# Shaping a nanobody against a Mangrovibacterium outer membrane protein

The target was an outer membrane protein with a beta-barrel domain from Mangrovibacterium, shown here as what may be a single domain: MKKIIGLAVVLIWALSTQAQGEKIGLRVGYQNTMMKVDGSKIGDTGSSFFLNVYKDARIIPFLFVHSGLQYSQAKADISGDNYTINYLGAPVGLKAKLGPVYGLAGATFNVKLSEKNSPTGDDAKWYDTNTFVGLGFNILMLNIEGRYSWGLTDINSGIHNDAFQIGLGIRF

The starting binder was this nanobody: QVQLQESGGGLVQPGGSLRLSCAASGTTIRNHPMGWYRQAPGKERELVASIFKYDKTDYAESVEGRFTISRDNVKNTLYLQMNSLKPEDTAMYYCRDLKTDSWGQGTQVTVSS

Predicted starting complex, target first:
């Protein structure tokens, strides 16, 4: 059931883009994950990557609905073991542009693809949600964007994923 | 029916040491993720030390090098060895088993000259 819902969302999003003739963007970059219990970081932050396919649908000249599909890896080093969770997610939010500078805010719904080295002995939940803010700069078809997220889901015995992302994007 | 009972708190001079104990019943704590928390008056409760599967440990920066978390699986007891105590370590200390989401009643640690 989880895979069918995810596939349907991706298909609807893809069909909408194709039907409207809208261009899509790609972003890739670095992710630094902070796993927290009750607001306190546990272990060391982990370095990983993300890949994002997105589109921006204009509402008014300076305001856009931002949506995408994201592969990301949440990682933390807990006493020498890298707790690693691979996610497929759907970020949705609002983007405001002011000249070459833009900001965005929204939420991401992630489904777990795989998991390694759980520190609790239990598997993480099949999903993880966050809210995020971001700031970016457009250079022609390219962008550089930083994004910070706060985990809203207790994924495993009180653990929440906060993350920082910085990446480069290209819009076709 | 999981119960955690802390002991070993008390009054100590700066630079002194205390060892806190957390005796568990109703579950075996082997490989459970567990932690020690503290709450000073008027402050939020904070995690100071954690122990995970295979006895892997993690510490808050404020206590790194001074506090040591450990457990004895035979006695089913979690420990916190606190060395080089400072007045800012004064707080109520709580034991928590993260797997069962169980808390102890707390034991008071007071560091005063």
């Amino acid at each position: 059931m989880k895979k069918i819902i995810g596939l349907a969302v991706v298909l609807i999003w893809a069909l909408s883009t194709q039907a409207q003739g809208e261009k899509i963007g790609l972003r890739v970059g670095y992710q630094n994950t902070m796993m927290k219990v009750d607001g306190s970081k546990i272990g060391d932050t982990g370095s990983s990557f993300f890949l994002n396919v997105y589109k921006d649908a204009r509402i008014i000249p300076f305001l856009f609905v931002h949506s995408g599909l994201q592969y990301s890896q949440a990682k933390a080093d807990i006493s020498g073991d890298n707790y690693t969770i691979n996610y497929l997610g759907a970020p949705v939010g609002l983007k405001a542009k002011l000249g070459p500078v833009y900001g965005l805010a929204g939420a991401t719904f992630n489904v777990k693809l795989s998991e390694k080295n759980s520190p609790t002995g239990d598997d993480a939940k099949w999903y993880d949600t966050n809210t995020f803010v971001g700031l970016g700069f457009n250079i022609l078809m390219l962008n550089i964007e930083g994004r910070y997220s706060w985990g809203l889901t207790d994924i495993n015995s009180g653990i929440h994923n906060d993350a920082f992302q910085i990446g480069l994007g290209i819009r076709f | 029916q999981v119960q955690l009972q802390e002991s070993g708190g008390g009054l100590v001079q700066p630079g002194g040491s205390l060892r806190l104990s957390c005796a568990a019943s109703g579950t075996t704590i082997r490989n459970h993720p567990m932690g020690w928390y503290r709450q000073a008056p008027g402050k939020e409760r904070e995690l100071v030390a954690s122990i995970f599967k295979y006895d892997k440990t993690d510490y808050a920066e404020s206590v790194e090098g001074r506090f040591t978390i450990s457990r004895d699986n035979v006695k089913n007891t979690l420990y916190l060895q606190m060395n080089s105590l400072k007045p800012e370590d004064t707080a109520m200390y709580y034991c928590r088993d993260l797997k069962t989401d169980s808390w102890g009643q707390g034991t008071q640690v007071t560091v005063s000259s």

The site lay mostly in the target's loops: a stretch from Val37 to Gly43, another from Ser118 to Asp122, and Ser79, Ser157 and Ile159. Ile78 and Asp81 joined it from the strands. Residues are numbered sequentially along each chain, rather than by an antibody convention.

All structures and effects on binding described here were computed, and none has been checked by experiment. Each candidate was made from the current lead, initially the starting nanobody, and compared with it.

## The CDRs around the target's Pro119 and Thr120

The first candidate carried F52S in CDR2, where the binder's Phe52 had packed against the target's Ile78 and Pro119. It was a poorer predicted binder and was set aside. No reliable pose emerged, but small, polar serine probably could not cover the nonpolar surface that the ring had spanned.

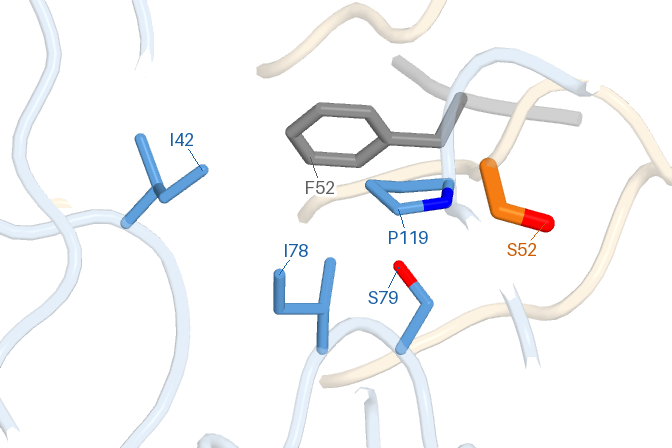
F52S near the target's Ile42, Ile78, Ser79 and Pro119, with the old side chain gray, the new one orange and target residues blue. Throughout, dashed lines are the polar contacts of just the one model drawn; the discussion ignores those that don't recur across predictions.

In CDR1, P33G replaced a proline that rested on the target's Thr120. This candidate was expected to be a weaker binder, and its placement was uncertain. Glycine has no side chain to pack and makes a backbone more flexible, either of which could have hurt.

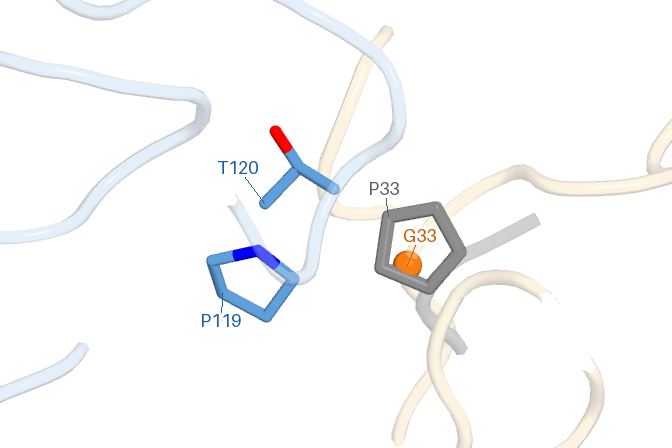
P33G beside the target's Pro119 and Thr120.

F52Y was paired with L98G in CDR3. The binder's Phe52 lay on the target's Ile78 and Pro119, while its Leu98 only grazed Val37 and Ser157. The result was a poorer predicted binder with no dependable pose. Tyrosine's hydroxyl may have suited the nonpolar patch badly, or glycine may have loosened CDR3; the two effects could not be separated.

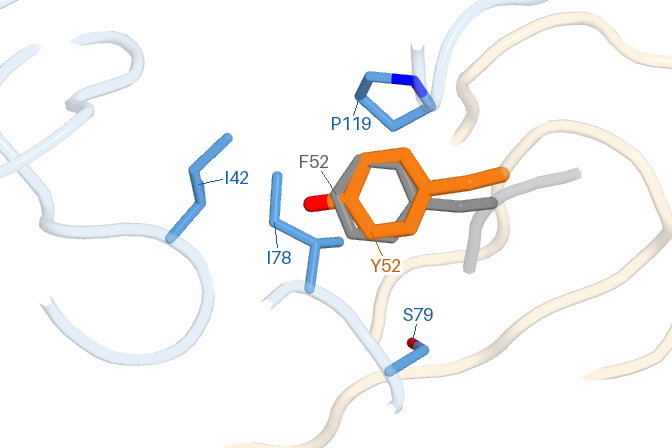
F52Y with the target's Ile42, Ile78, Ser79 and Pro119.

Y54D changed a CDR2 tyrosine that had no persistent contact with the target. The candidate was expected to be a much stronger binder and became the current lead. Asp54 made no lasting contact either, although the binder's Leu98 now packed against the target's Val37. The contacts did not readily explain so large a gain; an indirect effect on loop shape or charge was possible.

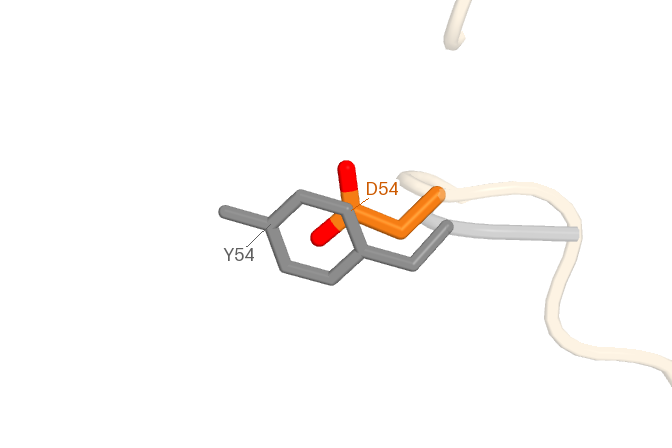
Y54D, with no target residue close enough to be drawn.

## CDR2 along the target's Ile42, Gly43 and Ser79

D58E lengthened a binder aspartate that packed on the target's Ile42 and hydrogen-bonded to the backbone of Gly43. The change gave a poorer predicted binder. Glu58 lay against Gly43 but hydrogen-bonded instead to Ser79, including its backbone. The extra methylene apparently carried the carboxylate past its original partner, and the new bonds did not compensate.

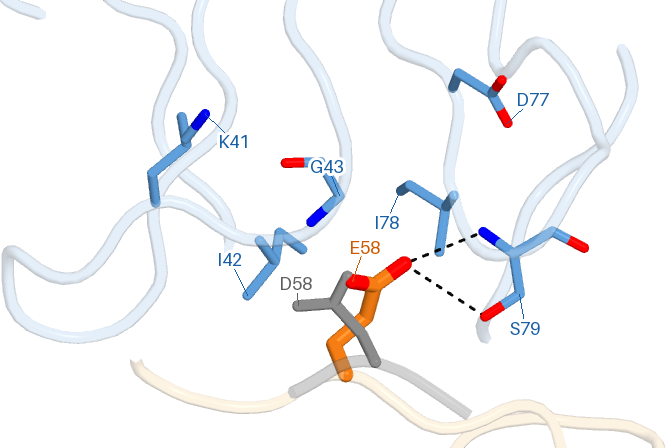
D58E among the target's Lys41, Ile42, Gly43, Asp77, Ile78 and Ser79.

Another candidate combined F52L and T57D. In the current lead, Phe52 touched the target's Ile42 as well as Ile78 and Pro119, and the binder's Thr57 hydrogen-bonded through its backbone to Ser79. Together the changes made a far poorer predicted binder, which could not be placed with confidence. Leucine may have been a poor substitute for the broad, flat ring, though this pair alone could not show which change was responsible.

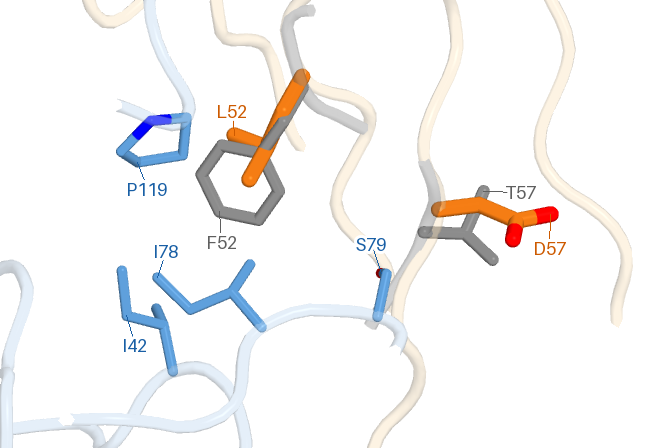
F52L and T57D near the target's Ile42, Ile78, Ser79 and Pro119.

K53S shortened a binder lysine that lay along the target's Thr120 and Gly121 and shared a backbone-to-backbone hydrogen bond with Pro119. A much weaker binder was expected, and no trustworthy pose was found. Serine can make the same backbone bond in principle, so the loss suggested that lysine's long side chain or its charge mattered too.

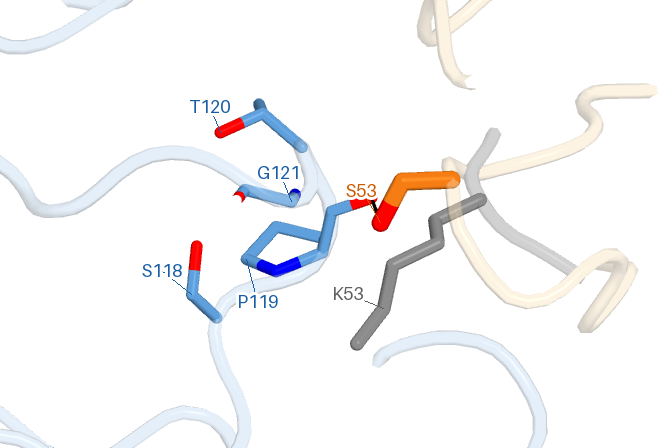
K53S beside the target's Ser118, Pro119, Thr120 and Gly121.

With D58G, the binder gave up the side chain that met the target's Ile42 and the Gly43 backbone. This candidate was a much poorer predicted binder. Gly58 kept no stable contact with the target, suggesting that the aspartate had been an important anchor.

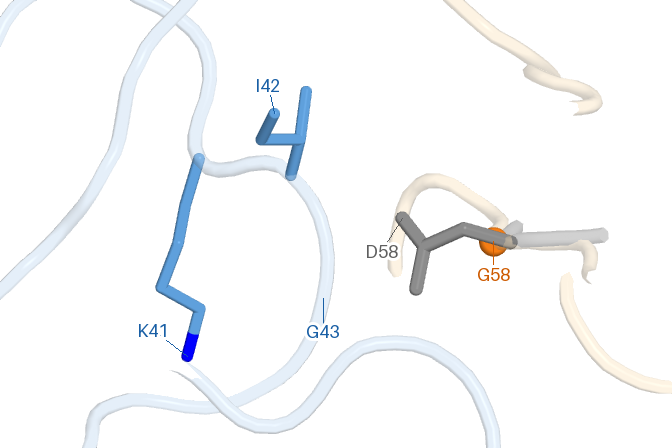
D58G opposite the target's Lys41, Ile42 and Gly43.

T57D was then made alone, at the threonine whose backbone bonded to the target's Ser79. It produced a better predicted binder and was carried forward alongside Y54D. Asp57 kept the same backbone bond, so no new contact accounted for the gain; its charge or its influence on the loop may have helped. In hindsight, F52L was the likelier cause of the loss when the two were paired.

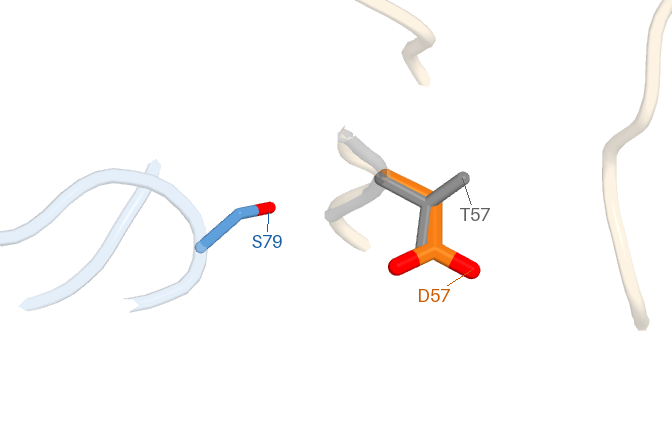
T57D next to the target's Ser79.

S50R and D58Q came together. The binder's Ser50 had just brushed the target's Ile42, while Asp58 packed on that residue and bonded to the Gly43 backbone. The pair was expected to be a far weaker binder than the current lead, and its pose was unresolved. Arginine might have crowded Ile42, and glutamine, longer than aspartate and uncharged, might have missed Gly43. Neither change was isolated.

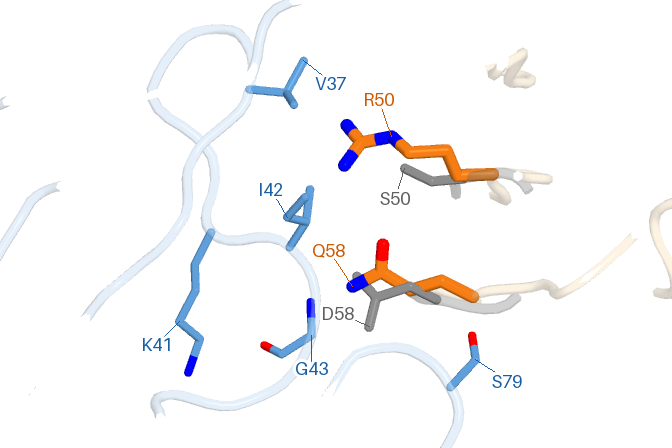
S50R and D58Q with the target's Val37, Lys41, Ile42, Gly43 and Ser79.

D58E returned, now with Asp57 next door, again replacing the aspartate that contacted the target's Ile42 and Gly43. Once more the candidate was a poorer predicted binder. Glu58 packed on Gly43 and Ile78 and shifted its hydrogen bonds to Ser79 as before. The repeat supported the idea that reach mattered here even when charge was preserved.

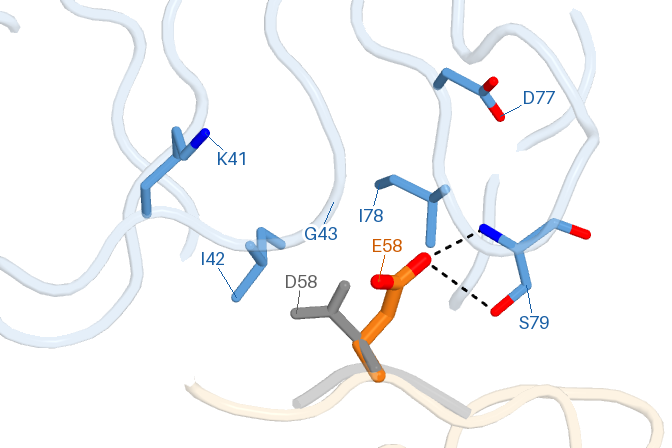
D58E in the Asp57 background, with the target's Lys41, Ile42, Gly43, Asp77, Ile78 and Ser79.

## CDR3 and the target's Asp38 and Asp122

K99N replaced the CDR3 lysine that formed a salt bridge with the target's Asp122. The change left a far poorer predicted binder. Asn99 made only glancing contact with Asp122 and Ser157, and the binder's Asp58 lost its packing on Ile42. Shorter and neutral, asparagine could not form the ion pair, which probably explained much of the loss.

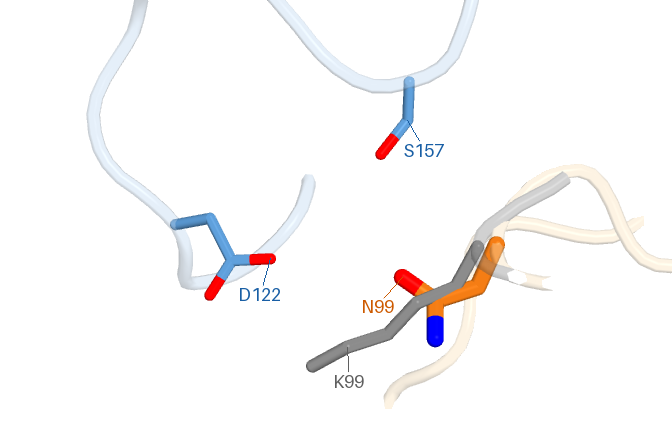
K99N near the target's Asp122 and Ser157.

R96F and L98V altered two CDR3 residues: Arg96, salt-bridged to the target's Asp38, and Leu98, which packed on Val37. This candidate was expected to be a much weaker binder, and it had no convincing pose. Taking a positive partner away from Asp38 was a plausible cause, although valine's shorter reach could also have contributed.

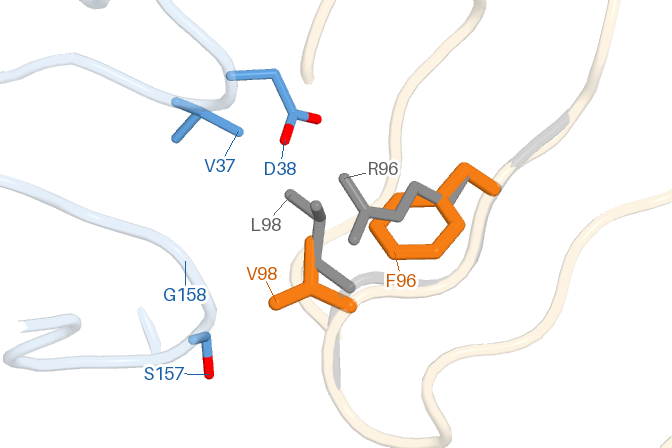
R96F and L98V laid onto the earlier design's pose, with the target's Val37, Asp38, Ser157 and Gly158.

## Side chains of CDR2 and CDR1 facing the target's loops

D57L put a hydrophobic side chain on the binder residue whose backbone bonded to the target's Ser79. It yielded a poorer predicted binder, so Asp57 stayed. Leu57 retained the bond, just as threonine and aspartate had. The contacts therefore did not distinguish them, and aspartate's advantage may have come from its charge or polarity.

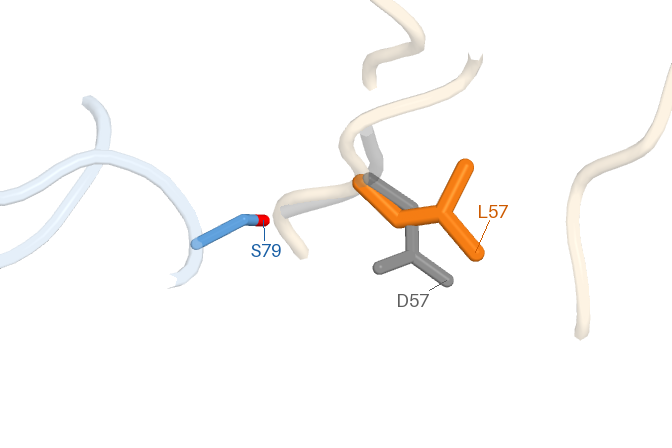
D57L beside the target's Ser79.

D58W placed a large aromatic ring where the binder's aspartate had met the target's Ile42 and Gly43. A far weaker binder was expected. Trp58 packed against Lys41, Ile42 and Gly43, but the hydrogen bond to Gly43 was gone, as was the one from the binder's framework Tyr37 to the target's Asp38. Broader packing apparently could not repay the lost polar interactions.

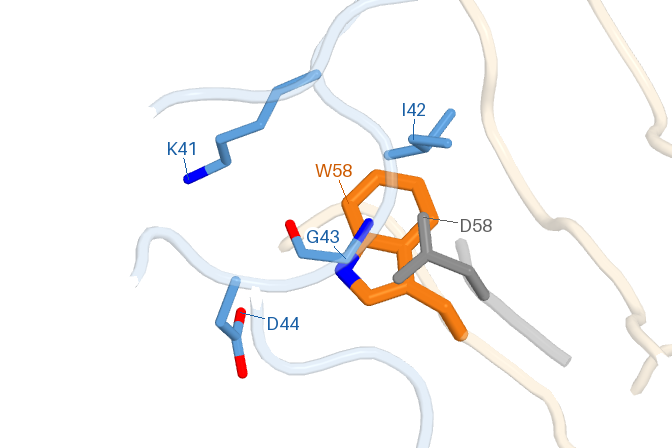
D58W against the target's Lys41, Ile42, Gly43 and Asp44.

In CDR1, R30K was combined with P33F. The binder's Arg30 had no regular contact with the target, and Pro33 sat on Thr120. This candidate was a better predicted binder and became the current lead. Lys30 also lacked a lasting contact, whereas Phe33 reached the target's Val37 and Ile159 as well as Thr120. Meanwhile, the binder's Leu98 stopped packing on Val37, and its Asp58 on Ile42. The ring's wider nonpolar contact offered a plausible explanation, consistent with the loss seen for glycine, but neither change could be credited alone.

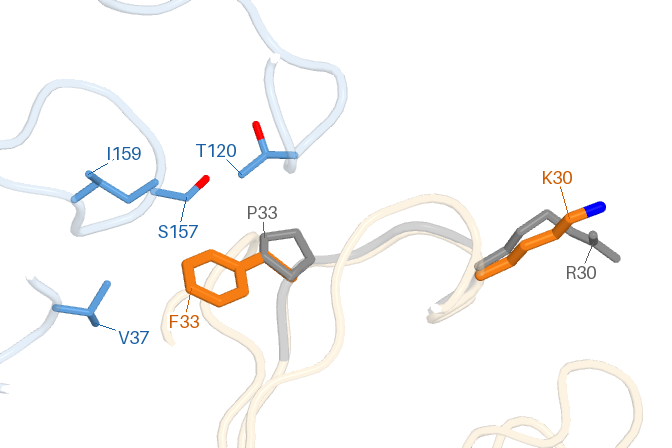
P33F and R30K with the target's Val37, Thr120, Ser157 and Ile159.

## The whole interface

The best design overall carried R30K, P33F, Y54D and T57D. It was expected to be a much stronger binder than the starting nanobody, and its interface was modeled with confidence.

Its sequence was: QVQLQESGGGLVQPGGSLRLSCAASGTTIKNHFMGWYRQAPGKERELVASIFKDDKDDYAESVEGRFTISRDNVKNTLYLQMNSLKPEDTAMYYCRDLKTDSWGQGTQVTVSS

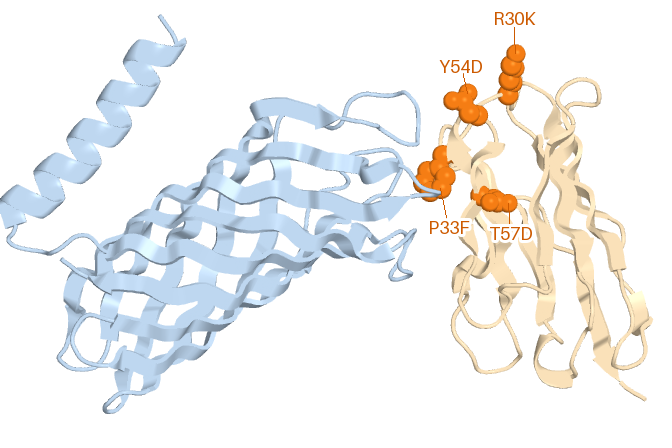
The whole final complex, with the target pale blue, the binder pale orange and side chains that differ from the start as orange spheres.

The predictions favored nonpolar packing supported by well-placed charges. The binder's Phe52 covered the target's Ile42, Ile78 and Pro119, while Phe33, introduced together with Lys30, spanned Val37, Thr120 and Ile159. Positive side chains met the target's aspartates: Lys99 paired with Asp122, Arg96 with Asp38 and Lys56 with Asp81, although Lys56 was never varied. The binder's long Lys53 lay along the target's Pro119 to Gly121, and its short, acidic Asp58 bonded to the Gly43 backbone. Framework Tyr37 and Leu47, also unvaried, met the target's Asp38 and Ser40. Aspartate was preferred at binder positions 54 and 57, for reasons the contacts left open.

The predictions argued against small side chains at binder positions 33, 52 and 53, against leucine at 57, and against removing the positive charge at 99 or, less certainly, at 96. At position 58 they favored keeping aspartate, since removing, lengthening or enlarging that side chain each gave a poorer predicted binder.